# A nanobody against a Parabacteroides cupin domain

The starting design is a 121-residue nanobody set against a cupin domain-containing protein from Parabacteroides. All structures and binding effects described here are computed, and none has been measured.

Target: MKEKQGLSKVEIKRVVIPQSGKAEYHLHPCSVVGHVVSGTLSFHVEGEKAQLLTGGEVFYEPKNKPILHFDNASDSEFLVFIAYYLIEECEDLIVLLPEK

Starting design: QVQLVESGGRLVQTGGSLRLSCAASGDISIIEQMGWFRQAPGKEREFVAAILLGFAITYYADSVAGRFTISRDNAKNTVALQMNSLKPEDTAIYYCAAGLEADYVAEYDYWGQGTQVTVSS

Predicted complex (target, then binder):
């Protein structure tokens, strides 16, 4: 983020998902940042390079940018991550997008 | 407090399809995930599917993967379970549940009354 905005709050979530966990096509009206605690995250912001992230690595879901993949990439491990919702004036934290 | 109401359970034939719905009411802002569990007579209740509301992440038990789809309705905090290619072993009471943590291994905090699904051969 290149410019500081007035946040109303930060919501912090620790998330644990199993091997089958996959996100639907979505966006966040407010930015989300976070990091992987353990496991492997398949992470893809539309228009950017896809990434595989492991423990200690960070992710950034820019506000209003579609997310193509946010999936557990492992067949054998849980994915554990911490996400920080940077809430400004958005009412919804997530918006599901129709298929292309 | 959160209240959960399931609907849609009925008798269907093997190979058929059925859609269950669960409506959440009350203090819905505290719910982190919603899921479906089922219990057949004489068996322990088992996990079927869940959705993390803040991430739109879904996951499924192996026994239903590829046949069942969990989805949410943004307008009403309603979660649905679309069940396709039904088998007699899918016969059970299906329960909607809501959890206050976004954690697959955490216990769910609120439960519905259940809706009966019966799959005939």
């Amino acid at each position: 983020m290149k410019e500081k905005q007035g946040l109303s709050k930060v919501e912090i979530k620790r998330v644990v998902i199993p091997q089958s966990g996959k996100a639907e096509y979505h966006l966040h009206p407010c930015s989300v940042v976070g990091h992987v605690v353990s496991g492997t995250l398949s992470f893809h912001v539309e228009g950017e390079k896809a990434q595989l992230l492991t423990g200690g690595e960070v992710f950034y879901e820019p506000k209003n940018k579609p997310i193509l993949h946010f999936d557990n990439a492992s067949d054998s491990e849980f994915l554990v991550f911490i996400a920080y919702y940077l809430i400004e004036e958005c009412e919804d934290l997530i918006v599901l997008l129709p298929e292309k | 407090q959160v209240q959960l109401v399931e609907s849609g359970g009925r008798l269907v034939q093997t190979g058929g399809s059925l859609r269950l719905s669960c409506a959440a009411s009350g203090d819905i802002s505290i719910i982190e995930q919603m899921g479906w569990f089922r219990q057949a007579p004489g068996k322990e209740r088992e996990f079927v599917a869940a959705i993390l509301l803040g991430f739109a992440i879904t996951y499924y038990a192996d026994s239903v993967a590829g046949r069942f789809t969990i989805s949410r309705d943004n307008a009403k905090n309603t979660v649905a379970l679309q069940m396709n290619s039904l088998k007699p072993e899918d016969t059970a009471i299906y329960y909607c549940a809501a959890g206050l943590e976004a954690d697959y291994v955490a216990e769910y905090d609120y439960w519905g009354q259940g809706t009966q699904v019966t799959v005939s051969s």

Residues are numbered sequentially along each chain, without an antibody numbering scheme. The nanobody sits along the target strand from K13 to I17 and the loop that follows. In CDR2, F55 and I57 cover a largely hydrophobic target patch that includes V15, I17 and F81, while A56 and T58 pair backbone to backbone with target E24 and K22. In CDR3, A102 and Y104 form backbone hydrogen bonds with target V16. Salt bridges join the binder's E32 and D103 to target K13 and R14, respectively. Each variant is made from the best design so far, called the working design.

1. A102->Y, in CDR3, is predicted to be severely damaging. Alanine lies against target V15 and bonds through its backbone to V16, whereas the tyrosine variant finds no reliable binding position. An aromatic ring is probably too bulky this close to the strand.

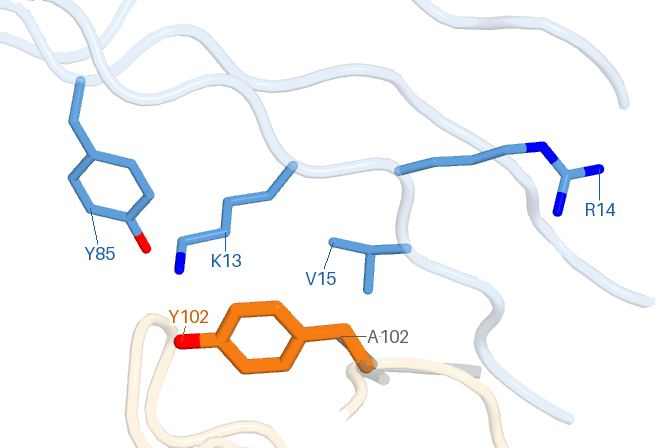
A102->Y beside target K13, R14, V15 and Y85, with the old side chain gray, the new one orange and target residues blue. Only one of the repeated predictions is pictured each time, with dashes for its possible hydrogen bonds; the text counts only contacts that most of the models share.

2. F55->L with I57->L, both in CDR2, greatly underperforms in silico. The original pair covers target V15, I17, F70, F81 and Y85, and the variant cannot be placed with confidence. Leucine is also hydrophobic, so shape may matter, though neither mutation is tested alone.

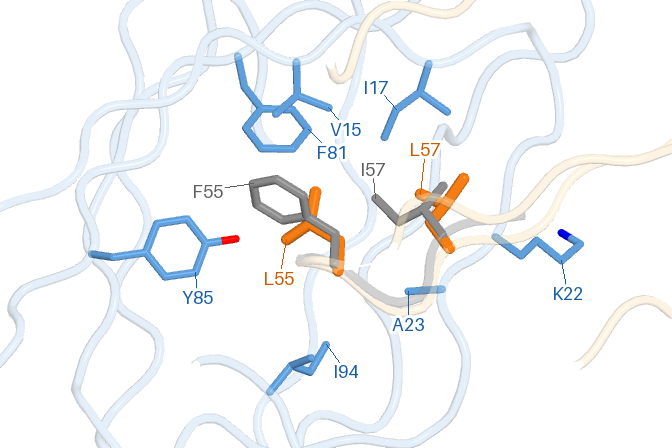
F55->L and I57->L near target V15, I17, A23, F81 and Y85.

3. With A102->V and D103->E in CDR3, the modelled interaction gets weaker. Glutamate keeps the salt bridge to target R14, and valine touches target K13 as well as V15. However, binder positions 102 and 104 both lose their backbone bonds to target V16, which suggests a poorer fit along the strand.

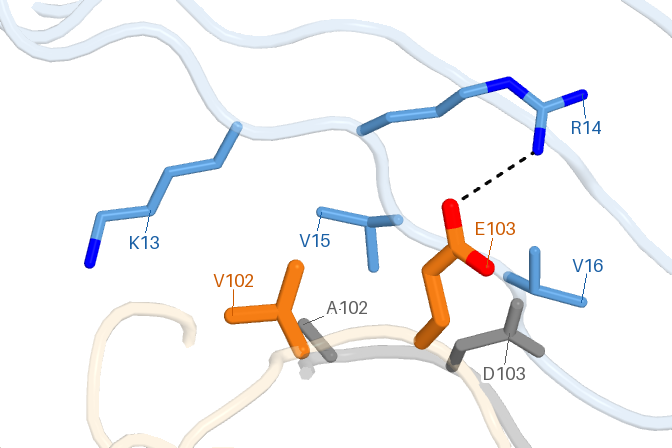
A102->V and D103->E along target K13, R14, V15 and V16.

4. I57->N with Y59->R, in CDR2, is predicted to be harmful. Asparagine bonds to the backbone of target F70 but gives up isoleucine's packing on G21, F70 and F81. Arginine keeps tyrosine's contact with target P18 and loses S20, as does the binder's Y60. The new polar bond may be poor compensation for the lost packing.

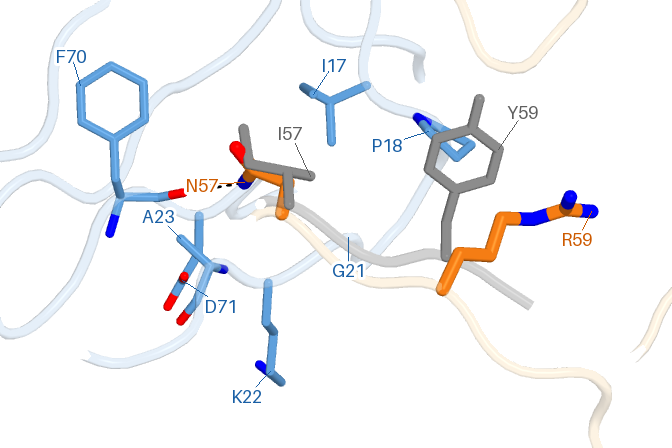
I57->N and Y59->R near target I17, P18, K22, A23 and F70.

5. F55->V in CDR2 with D103->L in CDR3 is predicted to be highly damaging. The pair removes both the ring lying on target F81 and Y85 and the charge facing target R14, and no dependable pose emerges. Either loss could be responsible.

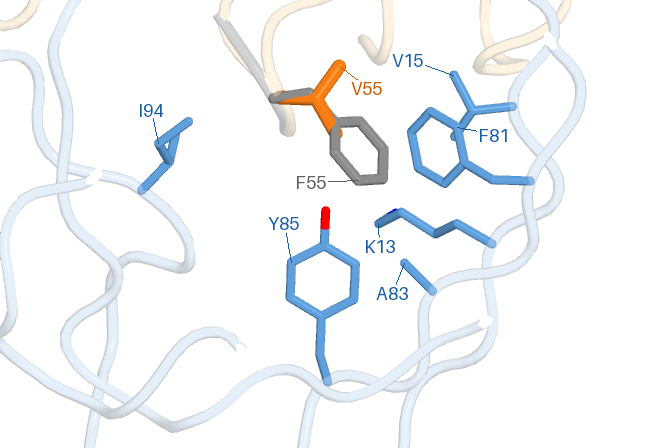
F55->V near target V15, F81, A83 and Y85.

6. F55->Q outperforms the starting design in silico and becomes the working design. Glutamine gives up the ring's packing on target K13, F81 and A83, but stays against V15 and hydrogen-bonds to Y85. The site appears to suit a chain that offers both a nonpolar stem and a polar tip.

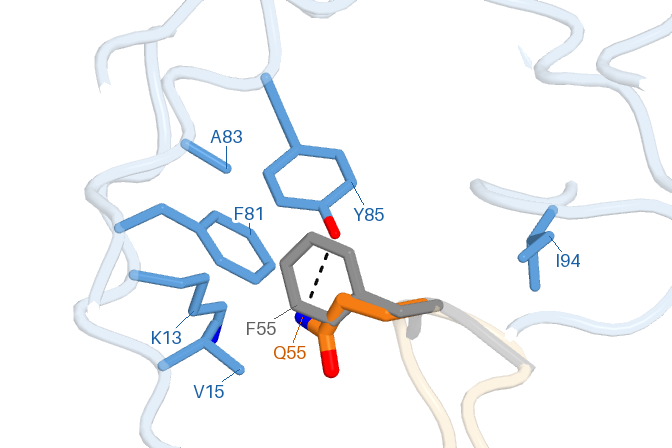
F55->Q near target V15, F81 and Y85.

7. I57->V in CDR2 with V105->P in CDR3 is predicted to be advantageous, and both are carried forward. Valine keeps isoleucine's contacts with target I17, G21, K22 and A23 but no longer reaches F70 or F81. Position 105 loses target F78. Elsewhere, binder Q55 picks up target F81 and binder Y104 packs on target V16, while contacts with target S20 disappear. Proline may stiffen the loop, but the contacts do not clearly explain the gain.

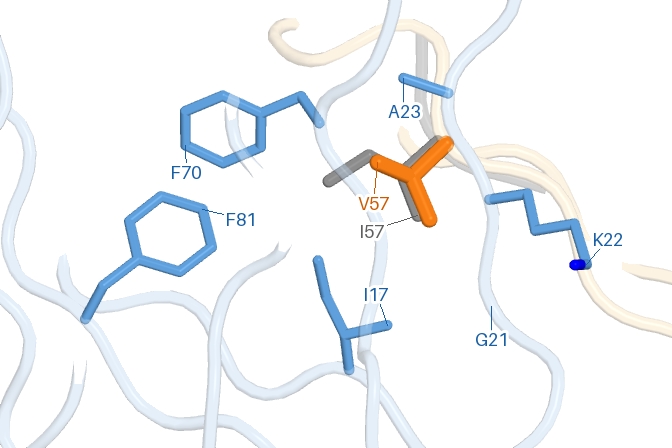
I57->V near target I17, G21, K22, A23 and F70.

8. A56->R in CDR2 with Y104->F in CDR3 underperforms the working design in silico. Arginine keeps the backbone bond to target E24, adds a salt bridge to it, and trades target H26 for I94 and L96. Phenylalanine packs on target V16, P18 and F78 just as tyrosine does. Binder Q55 loses target F81, but little else accounts for the decline.

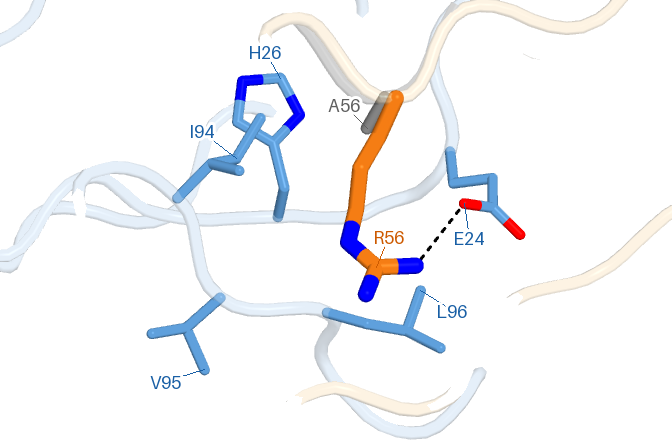
A56->R near target E24, H26, I94 and L96.

9. The CDR3 pair A102->T and A106->D is predicted to be helpful and joins the working design. Threonine preserves alanine's contacts with target V15 and V16 and adds a hydrogen bond to the R14 backbone. Position 106 has no lasting target contact before or after. Binder P105 settles onto target V16 and P18, while binder G54 loses its backbone bond to target Y85. Threonine's new bond is a plausible cause, although its effect is not separated from that of the aspartate.

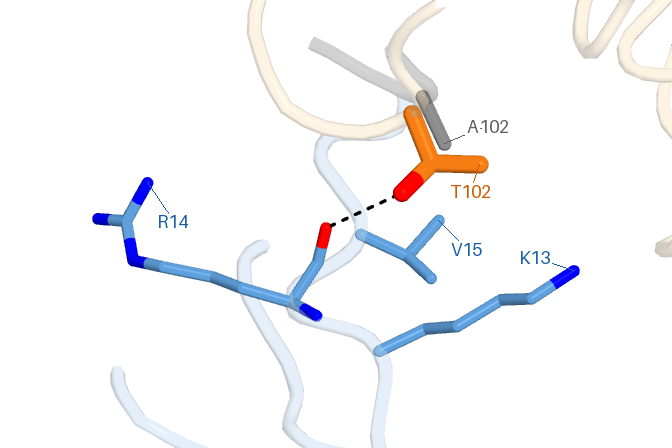
A102->T beside target K13, R14 and V15.

10. With Y59->F in CDR2 and D103->F in CDR3, the modelled interaction gets much weaker. The nanobody adopts a different pose, in which position 59 moves from target P18 to V15, I17, K22 and A23, and position 103 moves from target R14 to V16. These contacts reflect the rearrangement and say little about either mutation alone.

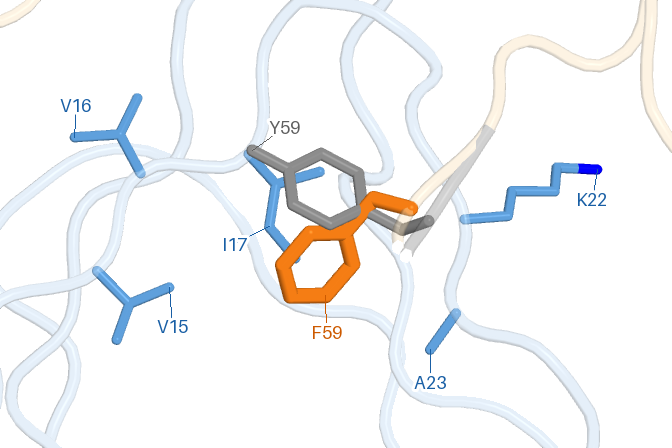
Y59->F near target V15, I17, K22 and A23, with the old binder laid onto the new pose.

11. Q55->F with D103->F falls far short of the working design in silico. The restored ring at 55 packs on target V15, F70, F81, A83 and Y85, but glutamine's hydrogen bond is gone. Position 103 still touches target R14, now without a complementary charge. Both changes exchange polar chemistry for hydrophobic bulk, which may be the cost.

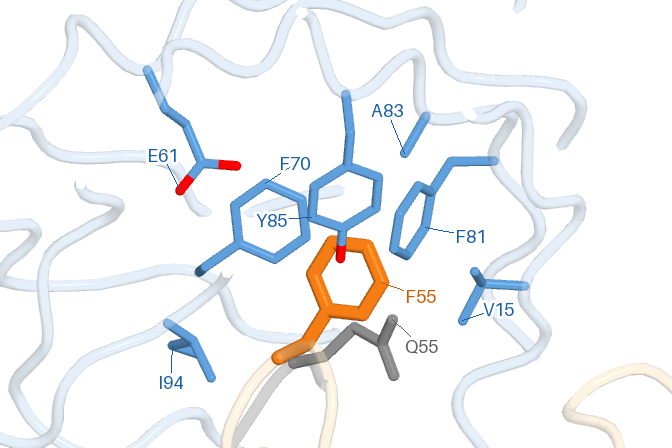
Q55->F near target V15, F70, F81, A83 and Y85.

12. L52->R, in CDR2, is predicted to be damaging. Leucine only grazes target V15, V16 and I17, whereas arginine packs on I17 and bonds to the V16 backbone. Neighbouring binder residues also gain contacts. Confining a charged side chain beside this hydrophobic strand may cost more than those contacts return.

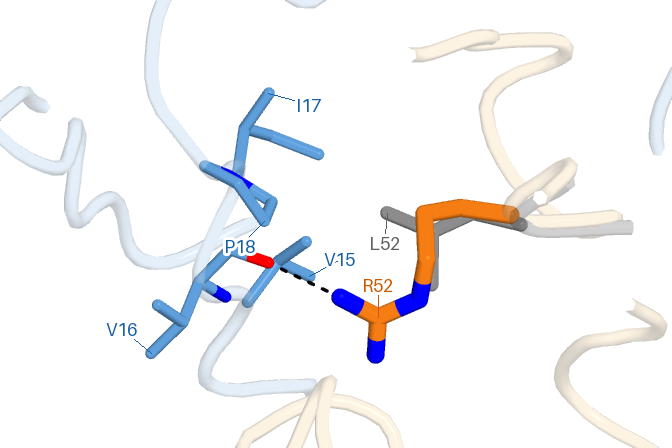
L52->R along target V15, V16, I17 and P18.

13. D103->Y is predicted to be very harmful. Tyrosine lies against target R14 as aspartate does, and binder P105 gains target F78. Because this mutation stands alone, it shows that position 103 matters, probably through a negative charge near the arginine even when no steady salt bridge forms.

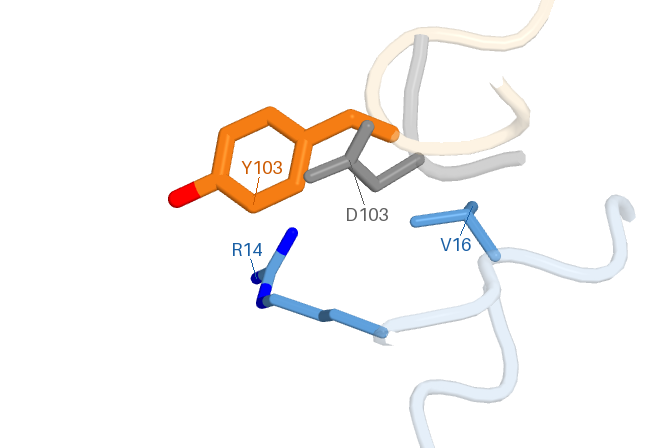
D103->Y beside target R14 and V16.

14. I51->P with V57->T, in CDR2, underperforms by a wide margin in silico. Binder I51 hardly reaches target E24, while binder V57 packs between target I17 and A23. The variant has no trustworthy pose. Proline could distort the backbone leading into the loop, and threonine brings a hydroxyl into a largely nonpolar site.

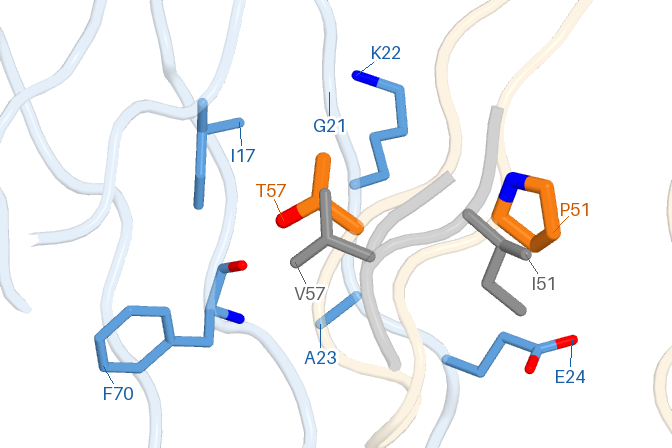
V57->T and I51->P near target I17, K22, A23 and E24, with the variant laid onto the earlier design's pose.

15. T102->I with D103->I makes the modelled interaction far weaker. Position 102 keeps target V15 but loses its hydrogen bonds to R14 and V16, and position 103 no longer holds any steady contact. Hydrophobic packing seems unable to replace the polar attachment to this strand.

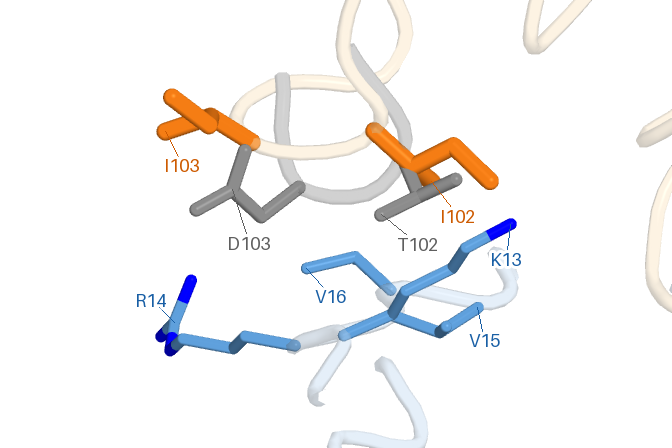
T102->I and D103->I along target K13, R14, V15 and V16.

16. Y59->V is predicted to be strongly damaging. Both side chains touch target P18, and binder G54 regains its bond to target Y85, so the contacts alone do not explain the result. A broad tyrosine ring may cover the proline better than a short branched chain can.

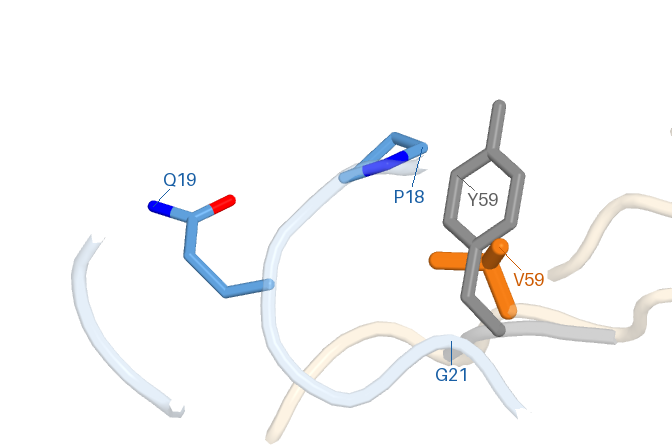
Y59->V near target P18, Q19 and G21.

17. G54->S in CDR2 with T102->L in CDR3 is predicted to be harmful. Serine makes a backbone bond to target Y85, which glycine merely brushes. Leucine retains target V15 and V16 and reaches K13, but loses the bond to the R14 backbone. That loss may contribute, as may the reduced flexibility at 54.

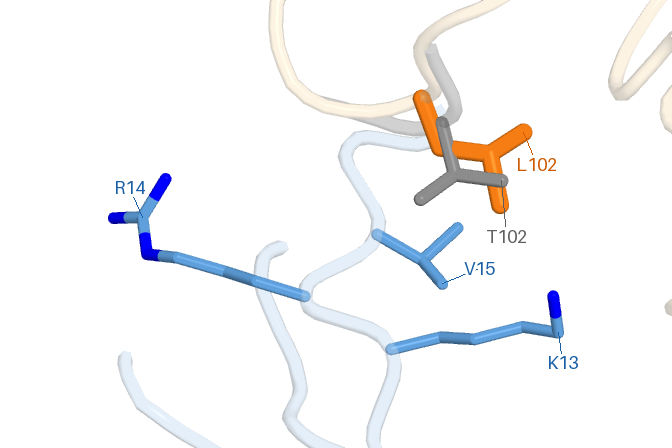
T102->L beside target K13, R14 and V15.

18. With T58->Q in CDR2 and D103->V in CDR3, the modelled interaction weakens sharply. Glutamine keeps the backbone pairing with target K22 and adds packing and a hydrogen bond to E24. Valine, unlike aspartate, scarcely meets target R14. Given variant 13, the missing aspartate is the likelier cause.

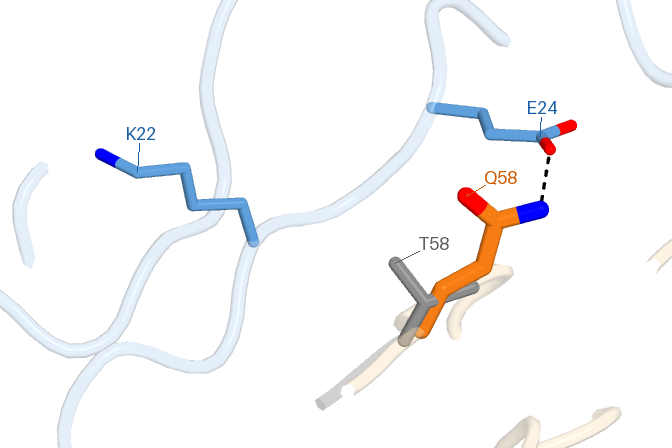
T58->Q near target K22 and E24.

19. Y59->I with T102->E greatly underperforms in silico. Isoleucine still touches target P18, but lacks the ring, as valine does in variant 16. Glutamate keeps the backbone bond to target V16 while losing threonine's bond to R14 and its packing on V15. Both mutations may contribute.

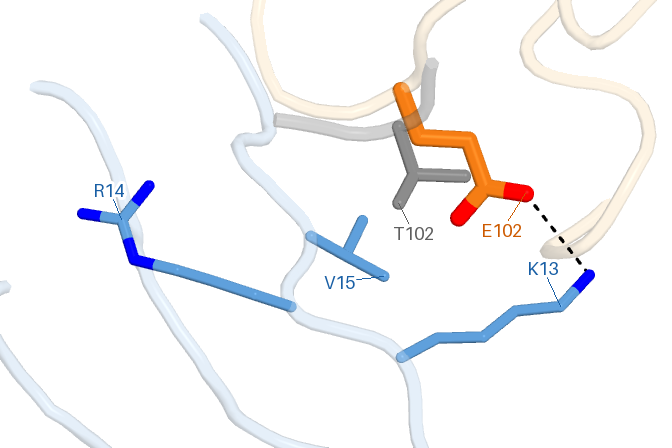
T102->E beside target K13, R14 and V15.

The best design overall is variant 9, which carries F55->Q, I57->V, A102->T, V105->P and A106->D. It far outperforms the starting design in silico, and its interface is predicted with confidence.

Final design: QVQLVESGGRLVQTGGSLRLSCAASGDISIIEQMGWFRQAPGKEREFVAAILLGQAVTYYADSVAGRFTISRDNAKNTVALQMNSLKPEDTAIYYCAAGLETDYPDEYDYWGQGTQVTVSS

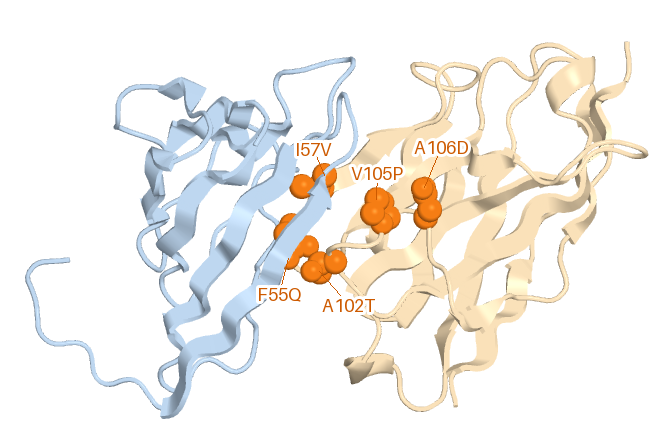
The final complex, with the target pale blue, the binder pale orange and side chains that differ from the start shown as orange spheres.

For this target, the predictions favor a binder that pairs its backbone with target V16 through position 102, and with target E24 and K22 through positions 56 and 58. Around that frame they favor glutamine at 55 to bond with target Y85, a compact hydrophobic residue at 57 against target I17 and A23, and tyrosine at 59 on target P18. In CDR3 they favor a small residue at 102, with threonine able to bond to the target's R14 backbone, and aspartate at 103 beside that arginine. Binder E32 keeps its salt bridge to target K13. Proline at 105 rests on target V16 and P18, although its benefit, like those of the binder's V57, T102 and D106, is seen only in combination.

The predictions disfavor bulky side chains at 102, aromatic or aliphatic replacements at 103, loss of the ring at 59 and arginine at 52. Extra contacts are a poor guide on their own, since several variants gain them while their modelled interaction gets weaker.